A tyrosine on a strand, followed by a proline and a loop that begins with a second tyrosine, marked this site on the target, a phage structural component.

Target sequence: MTEDDISPLLEHLAGGQVYPYVAPLTSNGEPSLTPPWVVFSIISDVSSDVLCGQAESRVSVQIDVYSLDIIEARTIRDMALQAVMPLNPANVSKIPGYEPENRYYRASLEFQVVA

Starting binder sequence: SERLRAEYRRLMRAVQRRPTPELVREALAVSERLIEASAGRPGLHRAYRDYREIYRELLARLEAQ

Predicted structure:
């Protein structure tokens, strides 16, 4: 599982403003984009302890949607969840957030894929 | 390609923490390779081109100081 497997599923969201790992930032640490945008990242690769002598890979994926409008952020996040269904996501969590310095709402989705 | 993406992520974090012309030039060099390697992946290709433009503008500002 790499960014190559995820990006095609999400690239239609947010007018195509979909980025691996981090949003593009100015030298001041502020995003250089006009909201909305989507960031996706592979957070962890966890081995299963239930298989003696074998390792099962579990990839955690996080998708963050940023917008000045919380309804828009949540709507795009829910669209992202539907878009990643071909990956057979497990342990789906929805995580709210807010970036106070930039006033961006963040609607996050985290899930696992057994690779 | 996975090696390039890991290197790029590390450089992006380093530039975010403290941008220097040297770090930004390294990020630009890796971005060119990622743009080339992602030609068959429109979403990633666009993302790497967008990052390149940001770093080009940043480098110009740093060099004008």
């Amino acid at each position: 599982m790499t960014e190559d497997d995820i990006s095609p599923l999400l690239e239609h969201l947010a007018g195509g403003q979909v980025y691996p790992y981090v949003a593009p930032l100015t030298s001041n640490g502020e995003p250089s984009l006009t909201p909305p945008w989507v960031v996706f990242s592979i957070i962890s690769d966890v081995s299963s302890d239930v298989l003696c002598g074998q390792a099962e890979s579990r990839v955690s994926v996080q998708i963050d949607v940023y917008s000045l409008d919380i309804i828009e952020a949540r709507t795009i996040r829910d669209m992202a969840l539907q878009a990643v269904m071909p990956l057979n996501p497990a342990n789906v969590s929805k995580i709210p957030g807010y970036e106070p310095e930039n006033r961006y709402y963040r609607a996050s989705l985290e899930f696992q894929v057994v690779a | 390609s996975e090696r390039l993406r890991a290197e790029y992520r590390r450089l992006m974090r380093a530039v975010q923490r403290r941008p220097t012309p040297e770090l930004v030039r390294e990020a630009l060099a890796v971005s060119e390779r990622l743009i080339e390697a992602s030609a068959g992946r429109p979403g990633l290709h666009r993302a790497y081109r967008d990052y390149r433009e940001i770093y080009r503008e940043l480098l110009a500002r740093l060099e004008a100081q």

All structures and changes in binding were computed, and none was measured.

## Design 1

The substitution p.Met12Tyr fell in helix 1 of the starting binder, whose placement was too uncertain to assign contacts. With it, binding was predicted to be poorer. The variant could not be placed either, which left the loss unexplained.

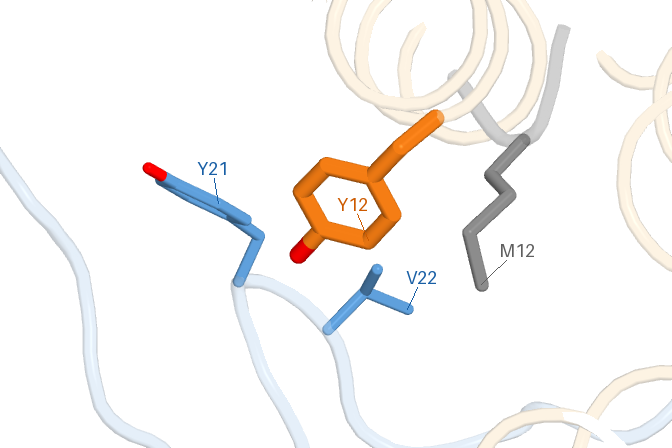
p.Met12Tyr, with the old side chain in gray, the new one in orange, and target Tyr21 and Val22 in blue. Each close-up shows one of several predicted models, with close polar atoms joined by dashes; the description keeps to bonds found in a majority of the models.

## Design 2

In helix 3, p.Leu44Arg put a charge in place of a leucine with no assigned partners. The prediction was that binding would probably be compromised. No reliable binding mode emerged to show why.

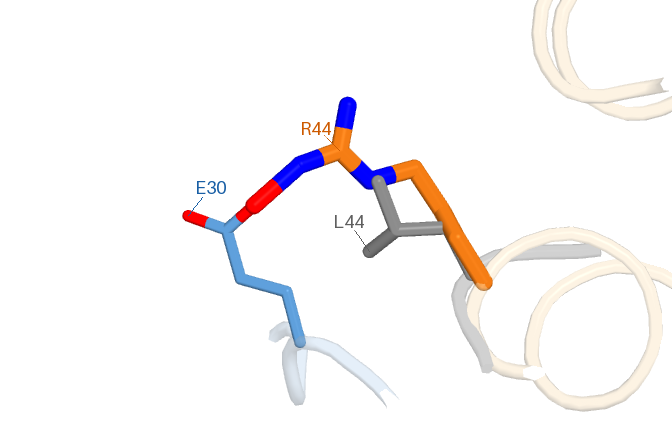
p.Leu44Arg and target Glu30, with the old binder laid onto the new pose.

## Design 3

The substitution p.Arg46Leu removed a helix 3 charge whose contacts were likewise unknown. Modeling suggested that it loosened binding relative to the start. The docking stayed ambiguous and offered no cause.

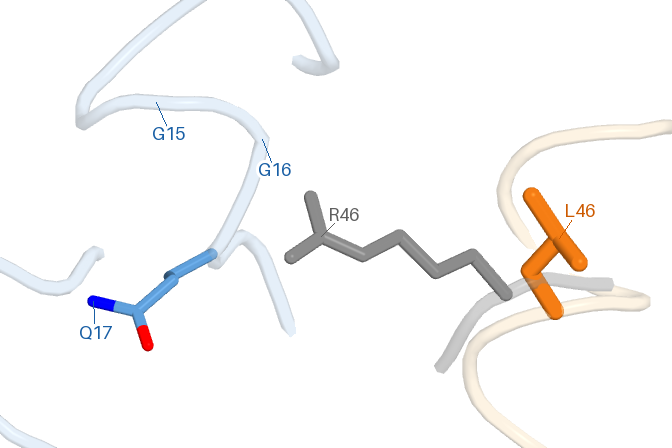
p.Arg46Leu with target Gly15, Gly16 and Gln17.

## Design 4

One turn along, p.Asp50Asn swapped an acid, also without defined partners, for its amide. Binding was expected to be poorer. There were still no trustworthy contacts to interpret, and the start remained the current lead.

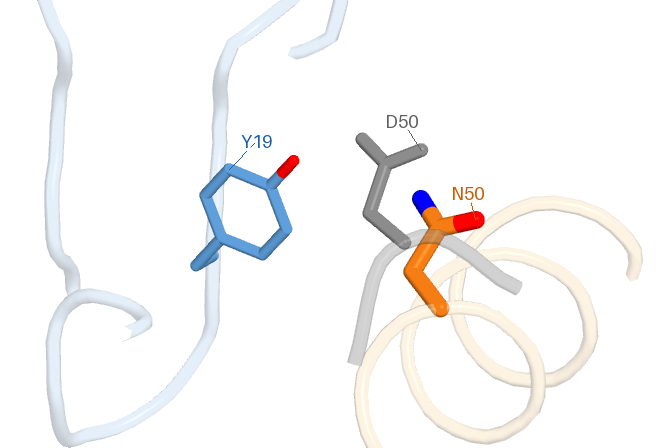
p.Asp50Asn with target Tyr19.

## Design 5

Near the end of helix 3, p.Arg61Lys replaced an arginine of unknown contacts while keeping its charge. By the prediction, binding would probably be improved, and this became the current lead. Binder Lys61 only grazed target Ser27, too little to explain the gain.

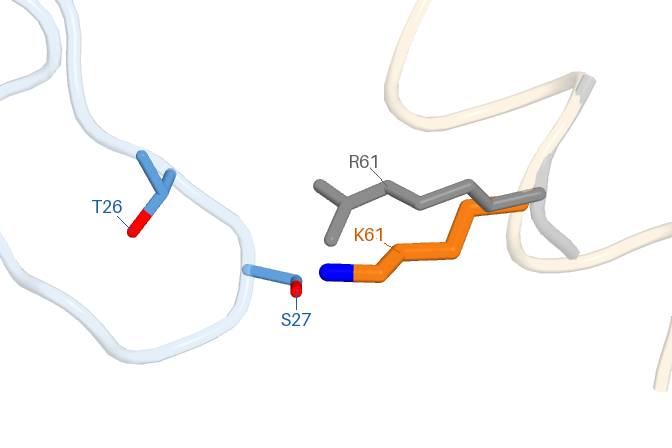
p.Arg61Lys with target Thr26 and Ser27.

## Design 6

The substitution p.Ala47Thr enlarged a helix 3 alanine that rested against target Tyr19. Modeling suggested much looser binding than in the current lead. The binder no longer docked reliably. Threonine's branched side chain may have been too bulky beside the ring, and it also suits helices less well.

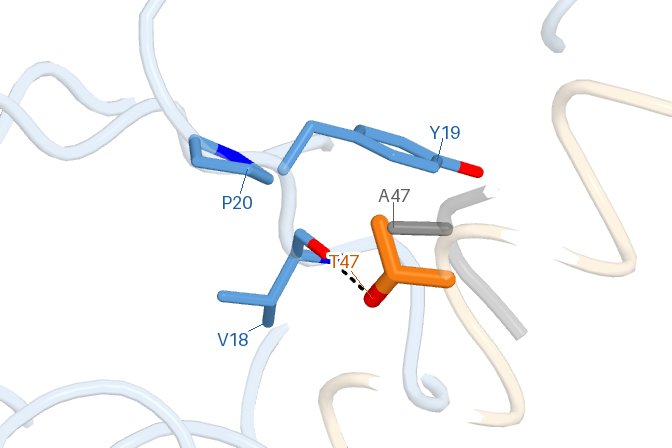
p.Ala47Thr with target Val18, Tyr19 and Pro20.

## Design 7

In helix 3, p.Leu44Ala shortened a side chain lying against target Glu3, Asp4, Ser7 and Pro20. Binding was predicted to be far poorer. The placement became uncertain, plausibly because a methyl group could not fill the space that leucine had occupied.

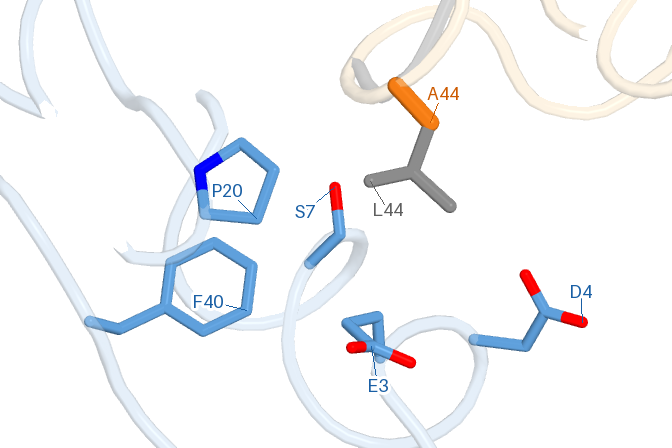
p.Leu44Ala laid onto the earlier design's pose, with target Glu3, Asp4, Ser7, Pro20 and Phe40.

## Design 8

The substitution p.Arg13Tyr replaced a helix 1 arginine that had no consistent partner on the target. The computation indicated that binding would probably be greatly improved, and the substitution joined Lys61 in the current lead. Binder Tyr13 settled against target Val22, and binder Pro19 gained contact with target Ser27. An aromatic ring probably covered the nonpolar valine better than a mobile, charged chain could.

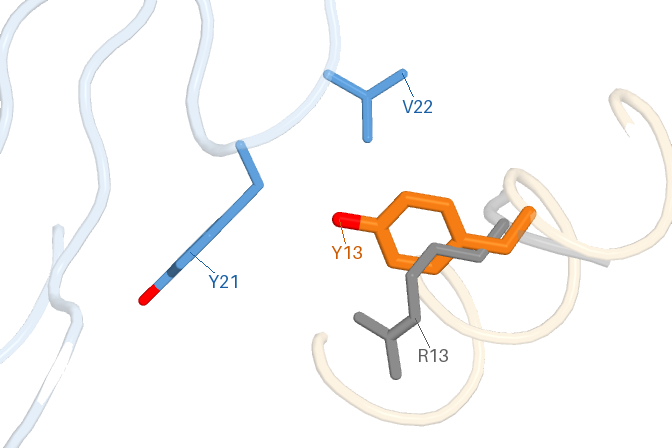
p.Arg13Tyr with target Tyr21 and Val22.

## Design 9

Next door, p.Met12Gln exchanged a methionine touching target Val22 for a polar residue of similar length. The modeled complex suggested tighter binding, and the substitution was carried forward. Binder Gln12 still touched Val22, while binder Tyr51 traded target Pro24 for Pro20. That adjustment may have helped, but the contacts did not clearly explain glutamine's advantage.

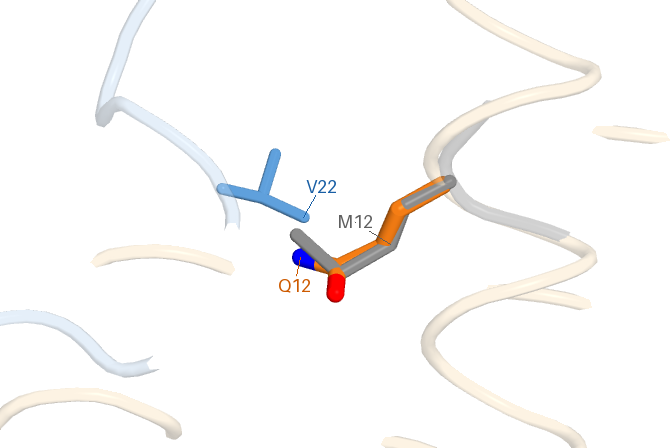
p.Met12Gln with target Val22.

## Design 10

At the start of helix 3, p.Gly43Asn added a side chain to a glycine whose backbone hydrogen-bonded to target Glu11. Binding was expected to be far poorer. Binder Asn43 pressed against Glu11 without that bond, and binder Pro19 left target Ser27. The added atoms probably kept the backbone from approaching closely.

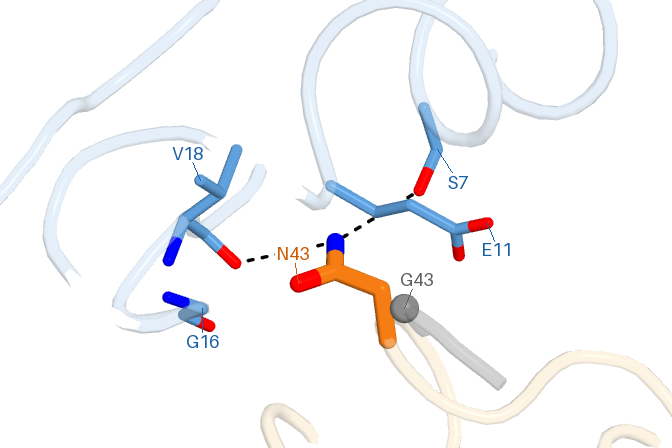
p.Gly43Asn with target Ser7, Glu11, Gly16 and Val18.

## Design 11

The substitution p.Gln12Val put a short, branched residue where the helix 1 glutamine met target Val22. The prediction was that binding would probably be severely compromised. Binder Val12 touched target Tyr21 instead, and binder Tyr51 lost target Tyr19. Since tyrosine had also fared poorly here in the starting binder, the position seemed to prefer a long, flexible chain.

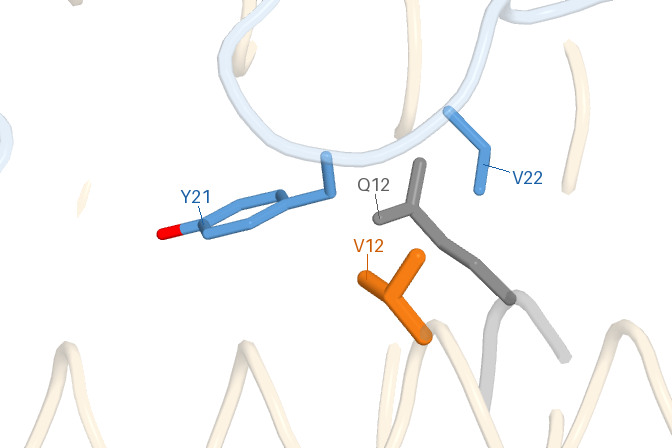
p.Gln12Val with target Tyr21 and Val22.

## Design 12

In helix 3, p.Tyr51Phe removed the hydroxyl of a tyrosine that lay against target Tyr19, Pro20 and Val22 and hydrogen-bonded to the backbone of the latter two. The modeled complex suggested much looser binding. Binder Phe51 touched target Tyr19, Val22, Ala23 and Pro24 but made neither bond. The hydroxyl probably anchored the ring in a way that nonpolar contact could not replace.

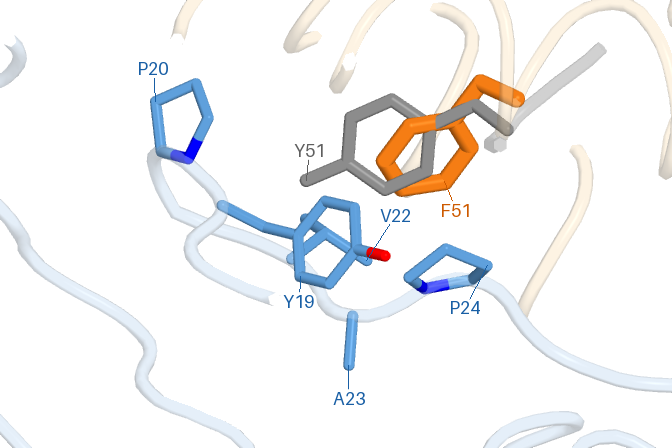
p.Tyr51Phe with target Tyr19, Pro20, Val22, Ala23 and Pro24.

## Design 13

The substitution p.Leu44Lys replaced the leucine now nestled against target Glu3, Ser7 and Pro20. Binding was predicted to be far poorer. No dependable complex remained. Taken with the arginine and alanine variants, this implied a need for nonpolar bulk, despite the target acids nearby.

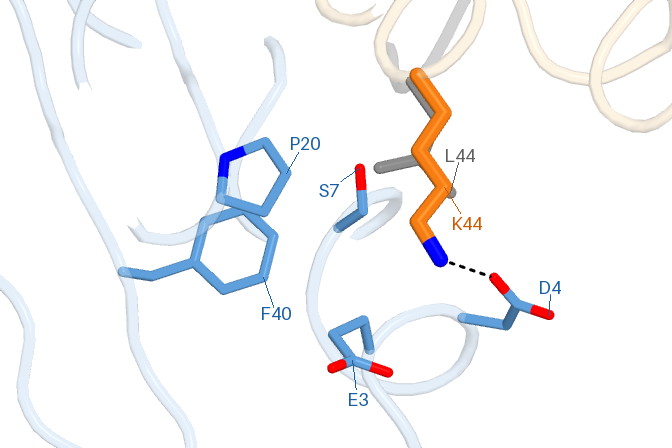
p.Leu44Lys with target Glu3, Asp4, Ser7, Pro20 and Phe40.

## Design 14

In the loop before helix 3, p.Arg41Asp reversed the charge of a residue salt-bridged to target Asp4. By the computation, binding would probably be badly compromised. Binder Asp41 hydrogen-bonded to target Ser7 but sat close to target Asp4 and Glu11. Trading attraction for repulsion likely outweighed the new bond.

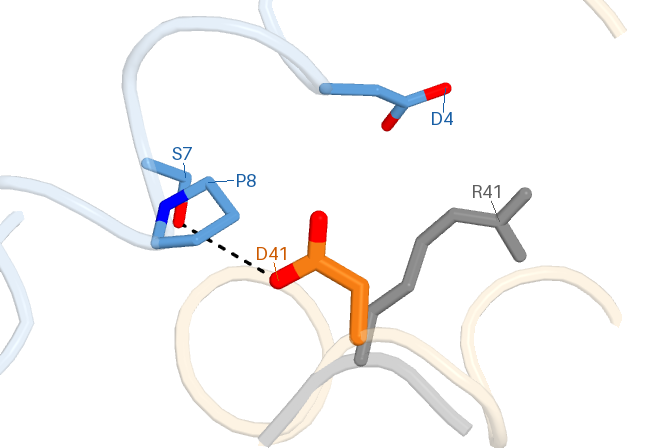
p.Arg41Asp with target Asp4, Ser7 and Pro8.

## Design 15

Early in helix 1, p.Arg5His replaced an arginine that formed salt bridges with target Glu3 and Asp4. The modeled complex suggested that binding loosened sharply. Binder His5 merely brushed the two acids. Shorter and mostly neutral, histidine presumably lacked both the reach and the charge to pair with them.

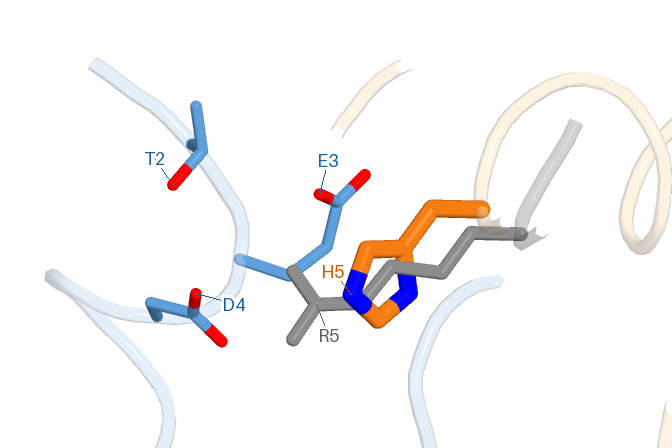
p.Arg5His with target Thr2, Glu3 and Asp4.

## Design 16

The substitution p.Gly43His placed a ring where the glycine backbone had bonded to target Glu11. Binding was expected to be much poorer. Binder His43 touched target Ser7, Pro8 and Glu11, but the backbone bond vanished. Binder Leu44 also lost target Pro20, and binder Arg46 moved its hydrogen bond from target Gly15 to Gly16. As with asparagine, a side chain seemed to unseat this end of the helix.

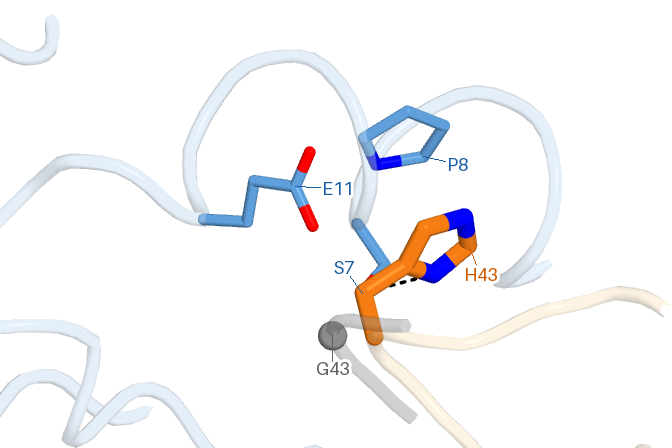
p.Gly43His with target Ser7, Pro8 and Glu11.

## Design 17

With p.Tyr51Leu, an aliphatic residue replaced the tyrosine that engaged target Tyr19, Pro20 and Val22. The prediction was that binding would probably be heavily compromised. Binder Leu51 reached only target Pro24. Lacking both ring and hydroxyl, it apparently could reproduce neither the packing nor the backbone bonds.

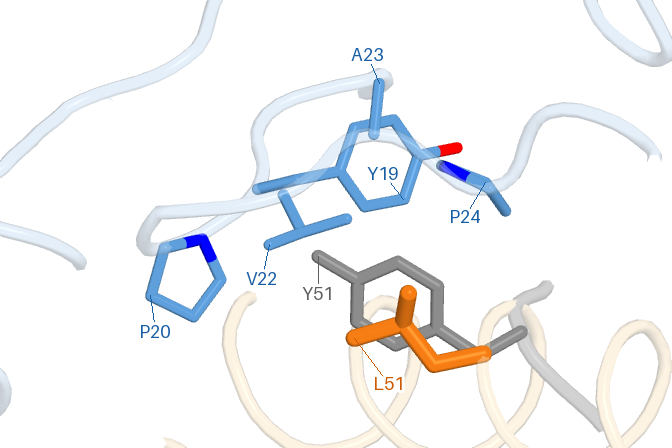
p.Tyr51Leu with target Tyr19, Pro20, Val22, Ala23 and Pro24.

## Design 18

In helix 1, p.Arg9Trp replaced an arginine that paired with target Glu3 and leaned on target Tyr21. The modeled complex suggested far looser binding than in the current lead. Binder Trp9 contacted target Pro20 and Tyr21, but the salt bridge was gone, and binder Tyr51 no longer packed against Pro20. Lost charge and crowding may both have contributed.

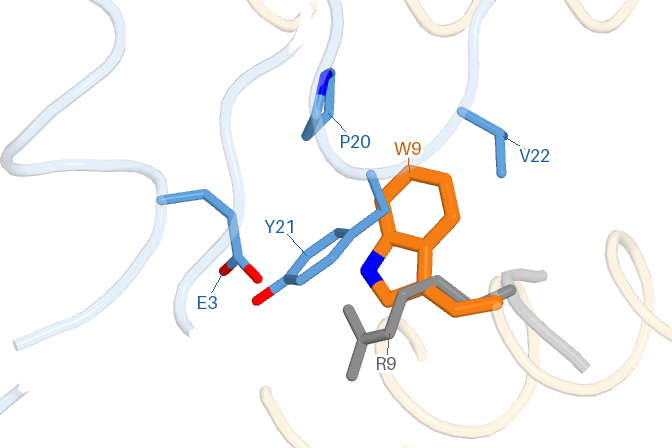
p.Arg9Trp with target Glu3, Pro20, Tyr21 and Val22.

## Design 19

The substitution p.Tyr51Trp enlarged the aromatic residue bonded to the backbone of target Pro20 and Val22. Binding was predicted to be far poorer. Binder Trp51 kept the Val22 bond but left target Tyr19 and Pro20 for Ala23 and Pro24. All three replacements had ended up against Pro24, suggesting that tyrosine's two hydrogen bonds held its ring in place.

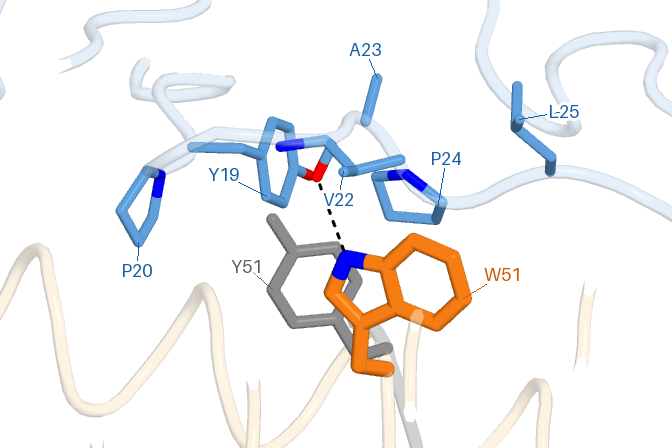
p.Tyr51Trp with target Tyr19, Pro20 and Val22 through Leu25.

## The resulting binder

Design 9, carrying p.Met12Gln/p.Arg13Tyr/p.Arg61Lys, was the best overall. It was predicted to bind far better than the start, with a confidently modeled interface.

Final sequence: SERLRAEYRRLQYAVQRRPTPELVREALAVSERLIEASAGRPGLHRAYRDYREIYRELLAKLEAQ

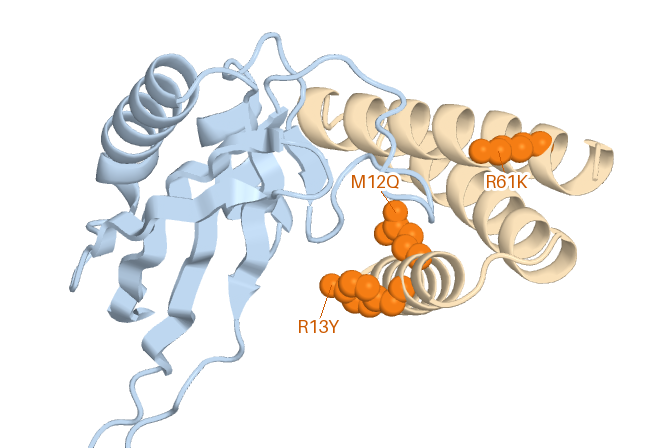
The whole final complex, with the target in pale blue, the binder in pale orange and the side chains that differ from the start as orange spheres.

## What the predictions favored

Facing the target's acidic Glu3 and Asp4, the predictions favored long, positive side chains at binder positions 5, 9 and 41. Against target Val22, they favored an aromatic ring at binder position 13 and a flexible glutamine at 12.

Along binder helix 3, the preferred pattern was glycine at 43 for a close backbone approach, leucine at 44 for nonpolar packing, a small alanine at 47 against target Tyr19, and tyrosine at 51 to bond with the target backbone. Binder Arg46 and Asp50 added hydrogen bonds to the target's Gly15 backbone and to its Tyr19, respectively, which may explain in hindsight why replacing them fared poorly. Lysine was preferred to arginine at 61 for no evident structural reason.

The changes to avoid, by these predictions, were adding bulk at binder positions 43 or 47, shrinking or charging 44, placing valine or tyrosine at 12, removing the salt-bridging arginines, and replacing Tyr51, even with another aromatic residue.